The binder covered a patch on Na(+)-translocating NADH-quinone reductase subunit B from Gammaproteobacteria, where two helical segments and their adjoining loops presented hydrophobic side chains beside positively charged ones.

Target sequence: MPISLTHLKMQLKVEKVVFHSLDLSLYQVSAVVGGQELLVTDDDGKPLRDHSLHGLQKHFKAVRAESHVLRQQSAYDEMVGHNHSAADNTMEIPIAINPMV

Starting minibinder, 94 residues: SAWFNVAGIPGLDAMIEDDEDSGKIIIRFRASLALYGSKFKSIKARVEKLKKENPDVLAPAAKDPENGEIAIILMLEPSRAKEFIGKVAEIVQQ

Computed backbone of the complex, before any changes:
């Protein structure tokens, strides 16, 4: 179930904002609210997307999140065969919520 | 942004933040659980009624036990702030 950015901004607490690195420098975003990971959309229900991680992250300034992470799938790890599940190819990197403050 | 007391109502404060991204404001209310906790169910029900009429303006009322508060959060155009501050004040006082 998705959540709009408007409603996400009205959450008392957001556990984590997850930025997804997709192919060709495209990013999408999900948020963990009450233990559930929800895709973040605009008010029309369309997933938020941007080619700039920082450009996407700026939309979340008013979201009261405990952390931001970058999540990406490594195709190289799949090709070298040292993993046996999709979870082994997933990498989460903590990123600063407000690096300038 | 600083917390201010809403209309002289004991234990009811608000904070207003600009959301530069949307051009709207976010208004965060806190109501003392010590003073209003016994009324939480009625406050929640009245917030739900207002939210039903204004679905993108209000979140459901929530308890915040870590801070001893009931939280009510709005997101709206600046021109609507005075009206909705008044509506929240009425909800909490009833």
């Amino acid at each position: 179930m998705p959540i709009s950015l408007t409603h996400l901004k009205m959450q008392l607490k957001v556990e984590k904002v997850v930025f997804h690195s997709l192919d060709l420098s495209l990013y999408q975003v999900s948020a963990v609210v009450g233990g559930q990971e929800l895709l973040v959309t605009d008010d029309d229900g369309k997933p938020l997307r941007d080619h700039s991680l920082h450009g996407l992250q700026k939309h979340f300034k008013a979201v009261r999140a405990e952390s931001h992470v970058l999540r990406q799938q490594s195709a190289y790890d799949e090709m070298v065969g040292h993993n046996h599940s999709a979870a082994d190819n997933t990498m989460e990197i903590p990123i600063a919520i407000n690096p300038m403050v | 942004s600083a917390w201010f007391n809403v209309a002289g109502i004991p234990g009811l404060d608000a904070m207003i933040e600009d959301d530069e991204d949307s051009g709207k404001i976010i208004i965060r209310f806190r109501a003392s659980l010590a003073l209003y906790g016994s009324k939480f169910k009625s406050i929640k029900a009245r917030v739900e009624k207002l939210k039903k009429e204004n679905p993108d303006v209000l979140a459901p009322a929530a308890k915040d036990p870590e801070n001893g508060e009931i939280a009510i959060i709005l997101m709206l155009e600046p021109s609507r702030a005075k009206e909705f501050i008044g509506k929240v004040a009425e909800i909490v006082q009833q």

At the outset, binder strands 3 and 4 lay against target Met10 and Leu12. Binder Asp19 and Asp21 formed salt bridges with target Lys9, and binder Glu17 paired with target Arg64. All structures and binding effects here, however plausible, were computed rather than measured. Each round mutated the best design so far, called the template.

Round 1 tried I26K+K63A, which was predicted to weaken binding greatly. Binder Ile26 had grazed target Lys9 and Ala62, and binder Lys63 had grazed target Leu12. The variant could not be placed reliably, perhaps because the new lysine brought a positive charge close to target Lys9.

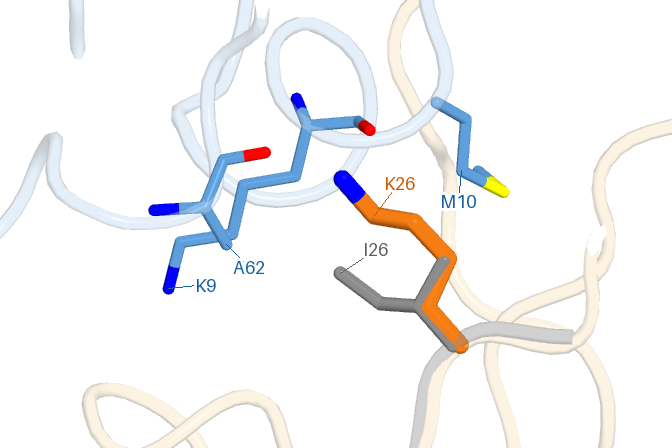
I26K overlaid on the template's pose near target Lys9, Met10 and Ala62, with the old side chain gray, the new one orange and target residues blue. Each close-up shows one of several predicted models, with close polar atoms joined by dashes; the text follows the consensus of the predictions, so the two can differ.

In round 2, I26W+P55H was predicted to reduce affinity sharply relative to the template. Binder Pro55 had only skimmed target His7, and no dependable binding mode remained. Tryptophan may have been too large for the space beside target Lys9, although the histidine could also have contributed.

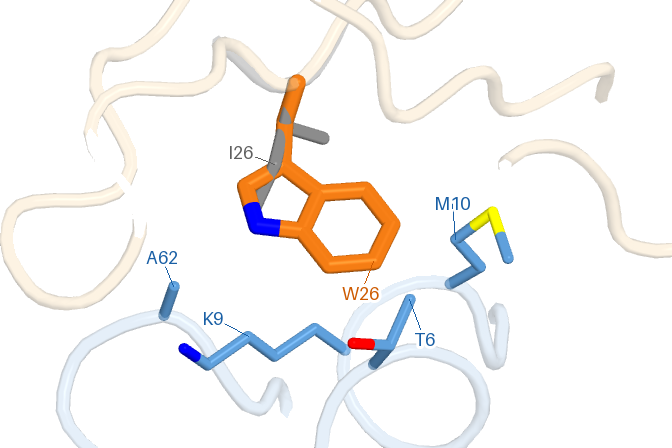
I26W overlaid on the template's pose near target Thr6, Lys9, Met10 and Ala62.

Following S38L+P60S in round 3, the binder was expected to bind more tightly, and it became the template. Neither original residue had made steady contact, nor did Leu38. The new Ser60, however, hydrogen-bonded to the backbone of target Met10, as proline could not, and binder Leu58 settled against that methionine. These gains apparently outweighed the lost contacts of binder Glu17, Asp56 and Ala59 with target Arg64, His7 and Met10, respectively.

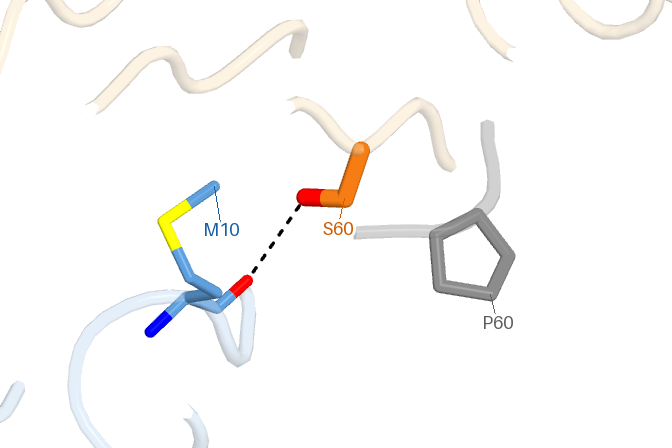
P60S beside target Met10.

Round 4 modeled R28W+L58F, which appeared to impair binding severely. Binder Arg28 had hydrogen-bonded to the backbone of target Ala62 and leaned on target Arg64 despite their like charges, while binder Leu58 had touched target Met10. With two bulky rings in their place, no convincing complex emerged, possibly through crowding or loss of that hydrogen bond.

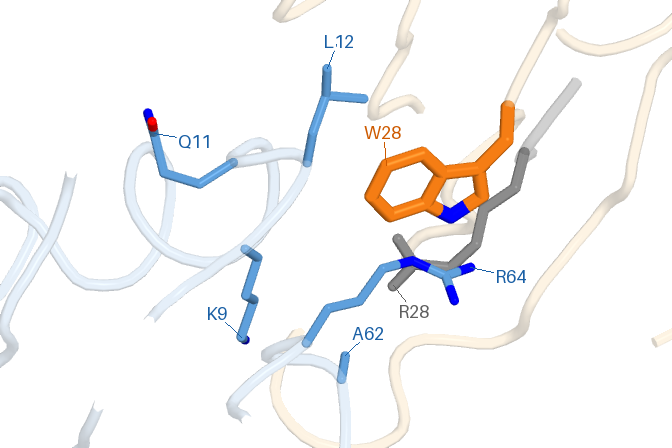
R28W among target Lys9, Gln11, Leu12, Ala62 and Arg64.

For D21N+I73F in round 5, the prediction was weaker binding. Binder Asn21 retained the contacts with target His59 but offered target Lys9 a hydrogen bond in place of a salt bridge. Binder Phe73 reached target Lys9 as well as Met10, while binder Met75 lost both and Ser60 lost its hydrogen bond. The missing charge or an intrusive ring could each have been responsible.

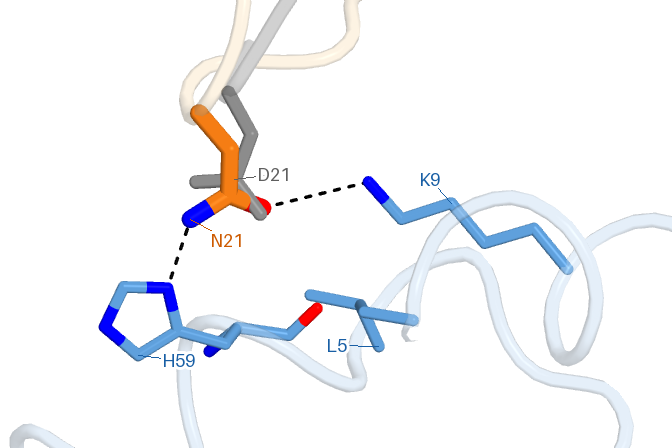
D21N near target Leu5, Lys9 and His59.

M15F+L74D, in round 6, was predicted to leave affinity far below the template's. Binder Met15 and Leu74 had made only glancing contact with target Arg64 and Met10, respectively, so the contacts hardly explained why no reliable pose was found. Aspartate in a hydrophobic stretch of strand 4 might have unsettled the binder's fold.

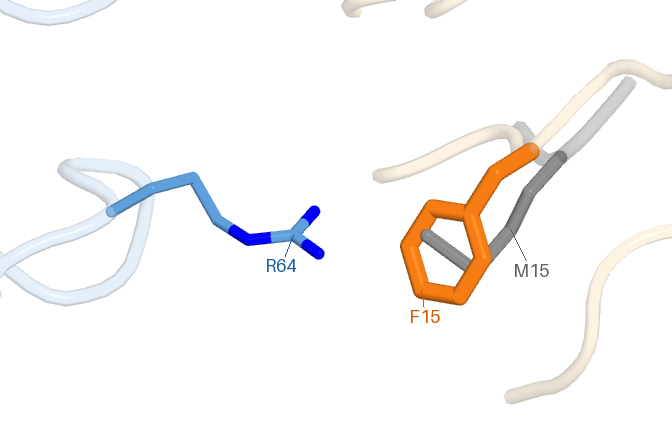
M15F overlaid on the template's pose beside target Arg64.

After D21Q+I26E in round 7, the binder was expected to hold the target far less tightly. Its placement became uncertain. The mutations removed both the charge of binder Asp21 and the hydrophobic surface of Ile26, each of which had met target Lys9 in this template. An acid at position 26 seemed no substitute.

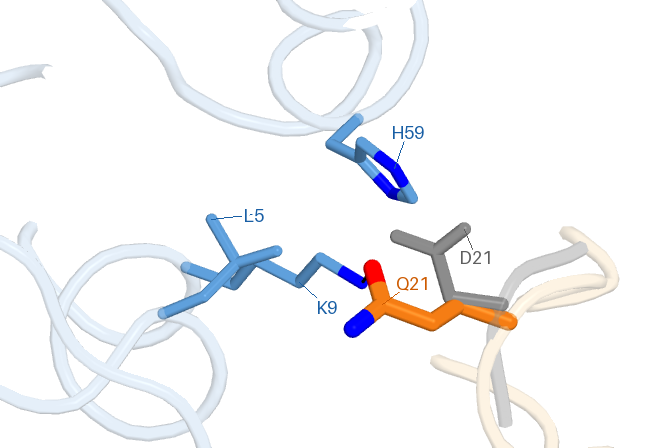
D21Q near target Leu5, Lys9 and His59.

Round 8 modeled E20D+A34P, which appeared to enhance binding, and both mutations were carried forward. Binder Glu20 had formed a salt bridge with target Lys61, which the shorter Asp20 scarcely reached, and position 34 had no steady contact before or after. Binder Ala71 gained packing against target Leu12, but the contacts gave no clear explanation for the improvement.

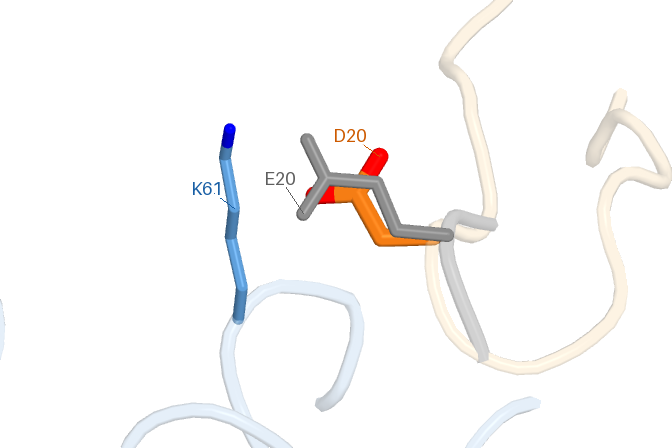
E20D beside target Lys61.

The prediction for L74M+M75V in round 9 was much weaker binding. Binder Met75 had spanned target Thr6, Lys9 and Met10, whereas valine reached only Met10. Position 74 lost its faint contact and binder Ser60 its hydrogen bond, though binder Arg28 gained one to the backbone of target Lys9. Methionine's length probably mattered for covering this helix.

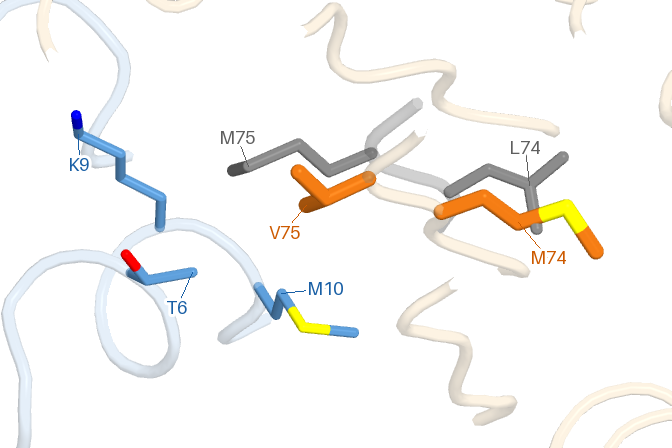
M75V and L74M near target Thr6, Lys9 and Met10.

In round 10, E17D+D19W was predicted to cut affinity steeply against the template. Binder Trp19 kept neither the packing nor the salt bridge with target Lys9, and binder Asp17 drew back from target Ala62. Binder Asp21 also lost its bridge to Lys9 and its packing against target His59, suggesting that the acidic cluster worked as a unit.

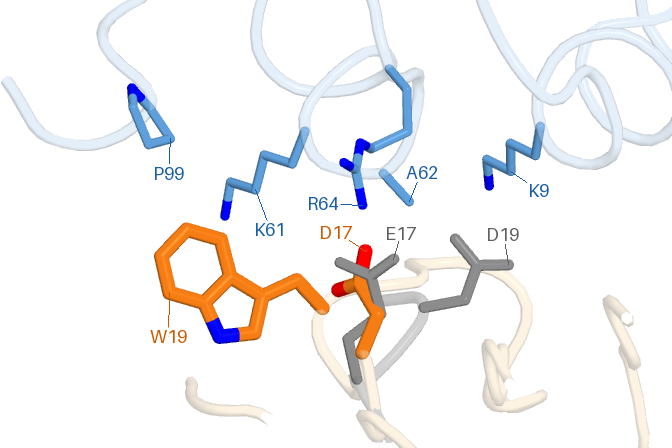
D19W and E17D with target Lys9, Lys61, Ala62, Arg64 and Pro99.

Following R28D+A71M in round 11, the binder was expected to bind less tightly. Binder Asp28 formed a salt bridge with target Arg64 but gave up arginine's packing and backbone hydrogen bond. Binder Met71 stayed on target Leu12, and binder Ile73 gained contact with both those target residues. However, binder Asp64 left Leu12, and binder Glu66 lost a bridge to target Lys13. Better charge matching apparently did not cover these losses.

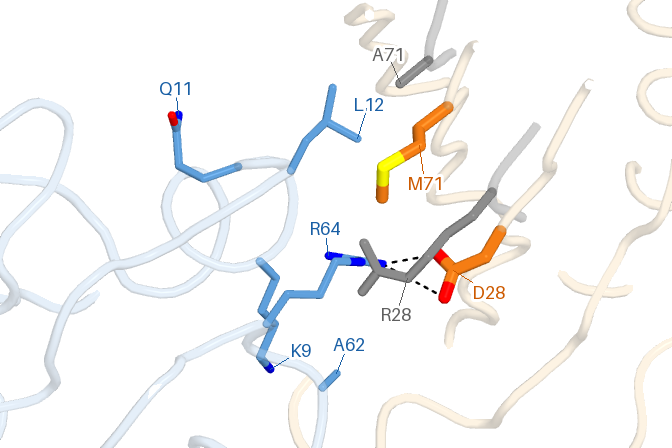
R28D and A71M with target Lys9, Gln11, Leu12, Ala62 and Arg64.

Modeled in round 12, E17N+D21P appeared to impair binding badly. Binder Pro21 still rested on target His59 but made no polar contacts, and Asn17 only brushed target Lys61 and Ala62. Target Lys9 lost binder Asp19 and Ile26 as partners too. New links from binder Asp20 to that lysine and from binder Arg28 to the backbone of target Gln11 seemed poor compensation.

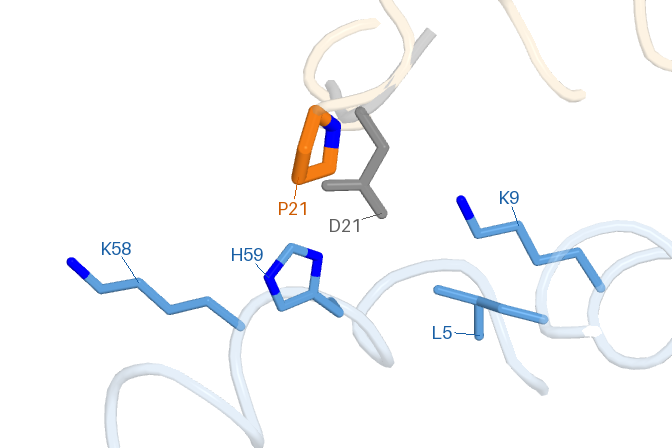
D21P near target Leu5, Lys9, Lys58 and His59.

Round 13 tried D19E+R28K, and predicted binding weakened greatly. Binder Glu19 preserved the contacts with target Lys9, and binder Lys28 still lay against target Arg64, but the hydrogen bond to the backbone of target Ala62 vanished. That loss may have mattered, though the contacts only partly explained so large a fall from conservative mutations.

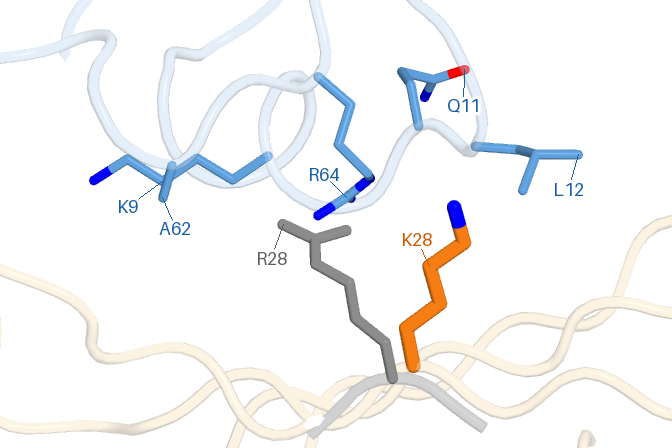
R28K among target Lys9, Gln11, Leu12, Ala62 and Arg64.

Compared with the template, I26Y+A59Y in round 14 was predicted to reduce affinity drastically. Binder Ile26 had supported target Lys9, and binder Ala59 had sat at the edge of target Met10. No trustworthy pose survived, consistent with too little room for a ring at one or both positions.

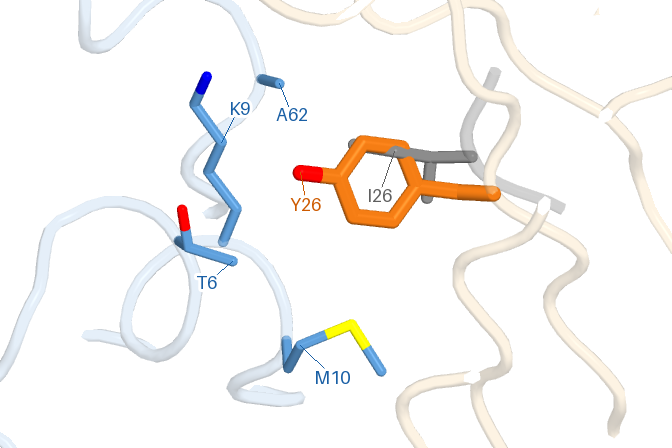
I26Y near target Thr6, Lys9, Met10 and Ala62.

After A71N+M75Q in round 15, the binder was expected to bind far more loosely. Binder Asn71 still touched target Leu12, but Gln75 exchanged methionine's broad packing for a hydrogen bond to the backbone of target Thr6. Polar amides probably suited this hydrophobic surface poorly, since burying them means shedding bound water.

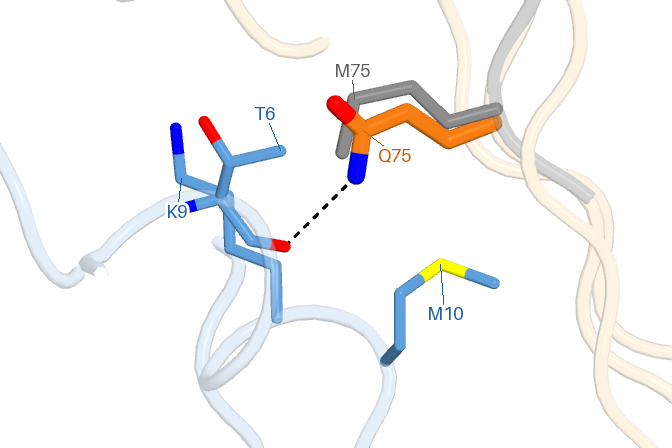
M75Q near target Thr6, Lys9 and Met10.

Round 16 modeled L58F+S60I, which appeared to impair binding heavily. Binder Phe58 reached target Thr6 as well as Met10, while Ile60 replaced serine's hydrogen bond with packing against Met10. Binder Ile26 came away from target Lys9, whose backbone gained a bond from binder Arg28. Extra hydrophobic contact seemed unable to replace the serine's anchoring.

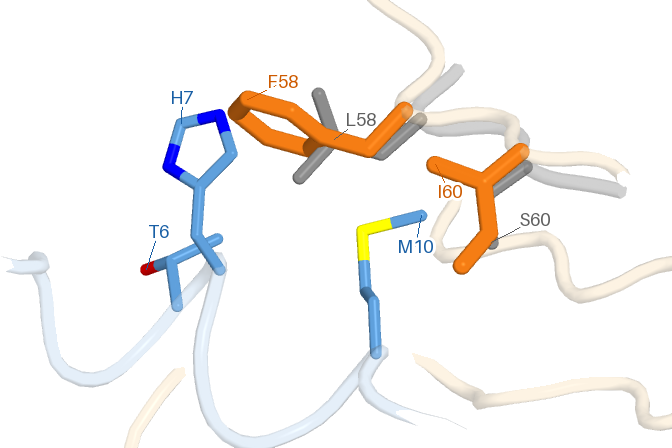
L58F and S60I near target Thr6, His7 and Met10.

For M15E+I43V in round 17, the prediction was stronger binding, and the variant became the template. Where binder Met15 had merely grazed target Arg64, Glu15 formed a salt bridge, and binder Glu17 regained its own. Position 43 made no steady contact either way, so charge pairing was the likelier cause, although the mutations were never separated.

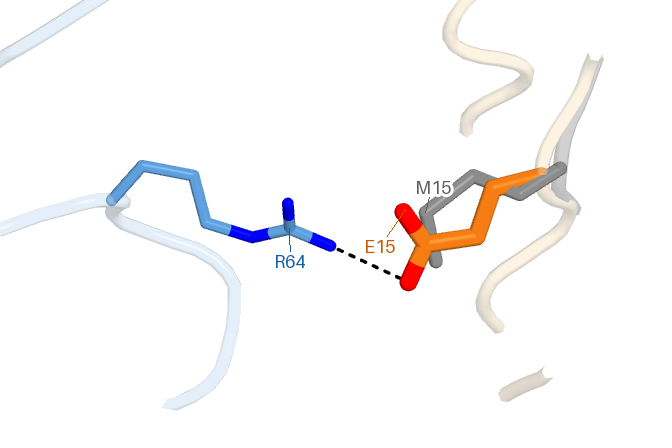
M15E beside target Arg64.

In round 18, I26V+D64Q was predicted to reduce affinity relative to the new template. Binder Gln64 kept the contact with target Leu12, but Val26 no longer supported target Lys9 and only skimmed target Ala62. Binder Met75 also lost target Thr6. Valine was perhaps too short to fill isoleucine's place.

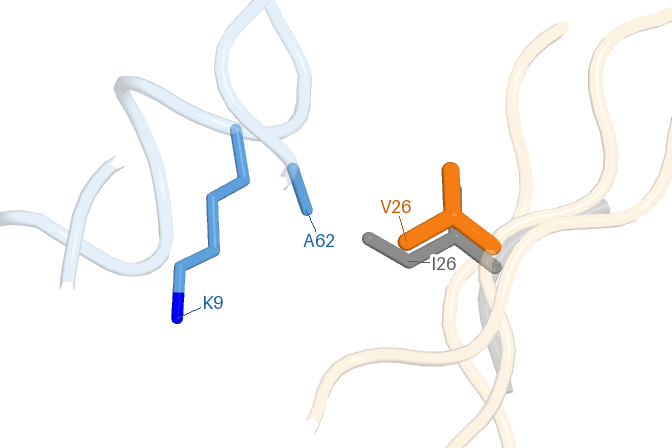
I26V near target Lys9 and Ala62.

Following E17M+S60M in round 19, the binder was expected to bind less tightly. The new methionines lay against target Ala62 and Met10, respectively, but forfeited the salt bridge to target Arg64 and the serine's hydrogen bond. Binder Arg28 switched its backbone partner from target Ala62 to Lys9. Again, packing seemed a poor exchange for polar contacts.

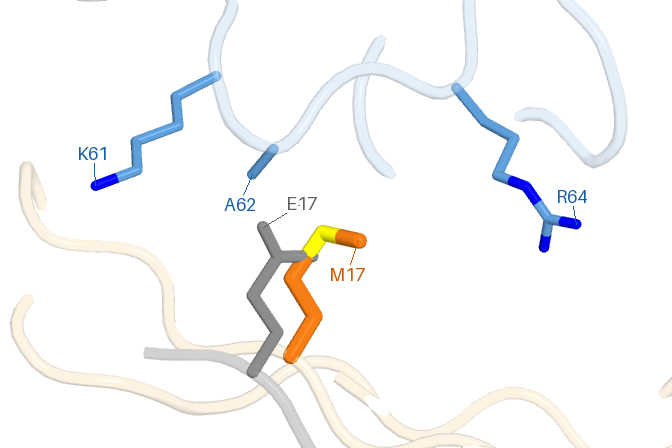
E17M near target Lys61, Ala62 and Arg64.

The best design was that of round 17, carrying M15E+E20D+A34P+S38L+I43V+P60S. It was predicted to bind far better than the starting design. In its confidently modeled interface, binder Asp20 did form a salt bridge with target Lys61.

Final sequence: SAWFNVAGIPGLDAEIEDDDDSGKIIIRFRASLPLYGLKFKSVKARVEKLKKENPDVLASAAKDPENGEIAIILMLEPSRAKEFIGKVAEIVQQ

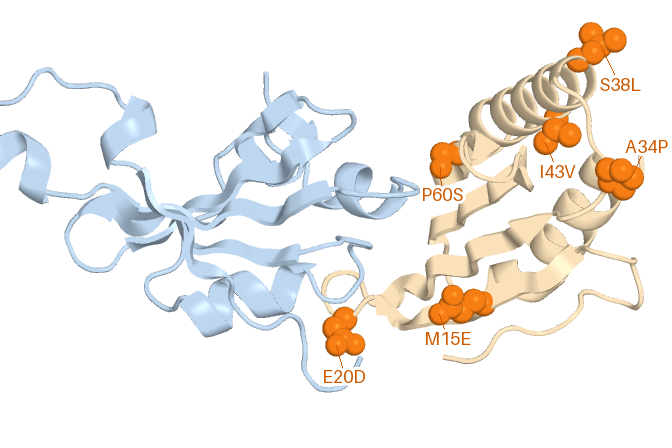
The whole final complex, with the target pale blue, the binder pale orange and side chains that differ from the start as orange spheres.

Because mutations came in pairs, preferences at single positions remained inferences. The predictions favored acids facing the target's basic residues: binder Asp19 and Asp21 at Lys9, with Asp21 also engaging target His59, and binder Glu15 and Glu17 at Arg64. They favored hydrogen bonds from binder Ser60 and Arg28 to the target backbone at Met10 and Ala62. For packing, they favored binder Ile26 against target Lys9 and binder Leu58, Ile73 and the long Met75 around target Met10, with the small binder residues Ala62, Asp64 and Ala71 beside target Leu12. They disfavored designs that added aromatic bulk to this face, changed the size or polarity of binder Ile26, shortened Met75 or made it polar, removed the acids around target Lys9, or traded away either backbone hydrogen bond.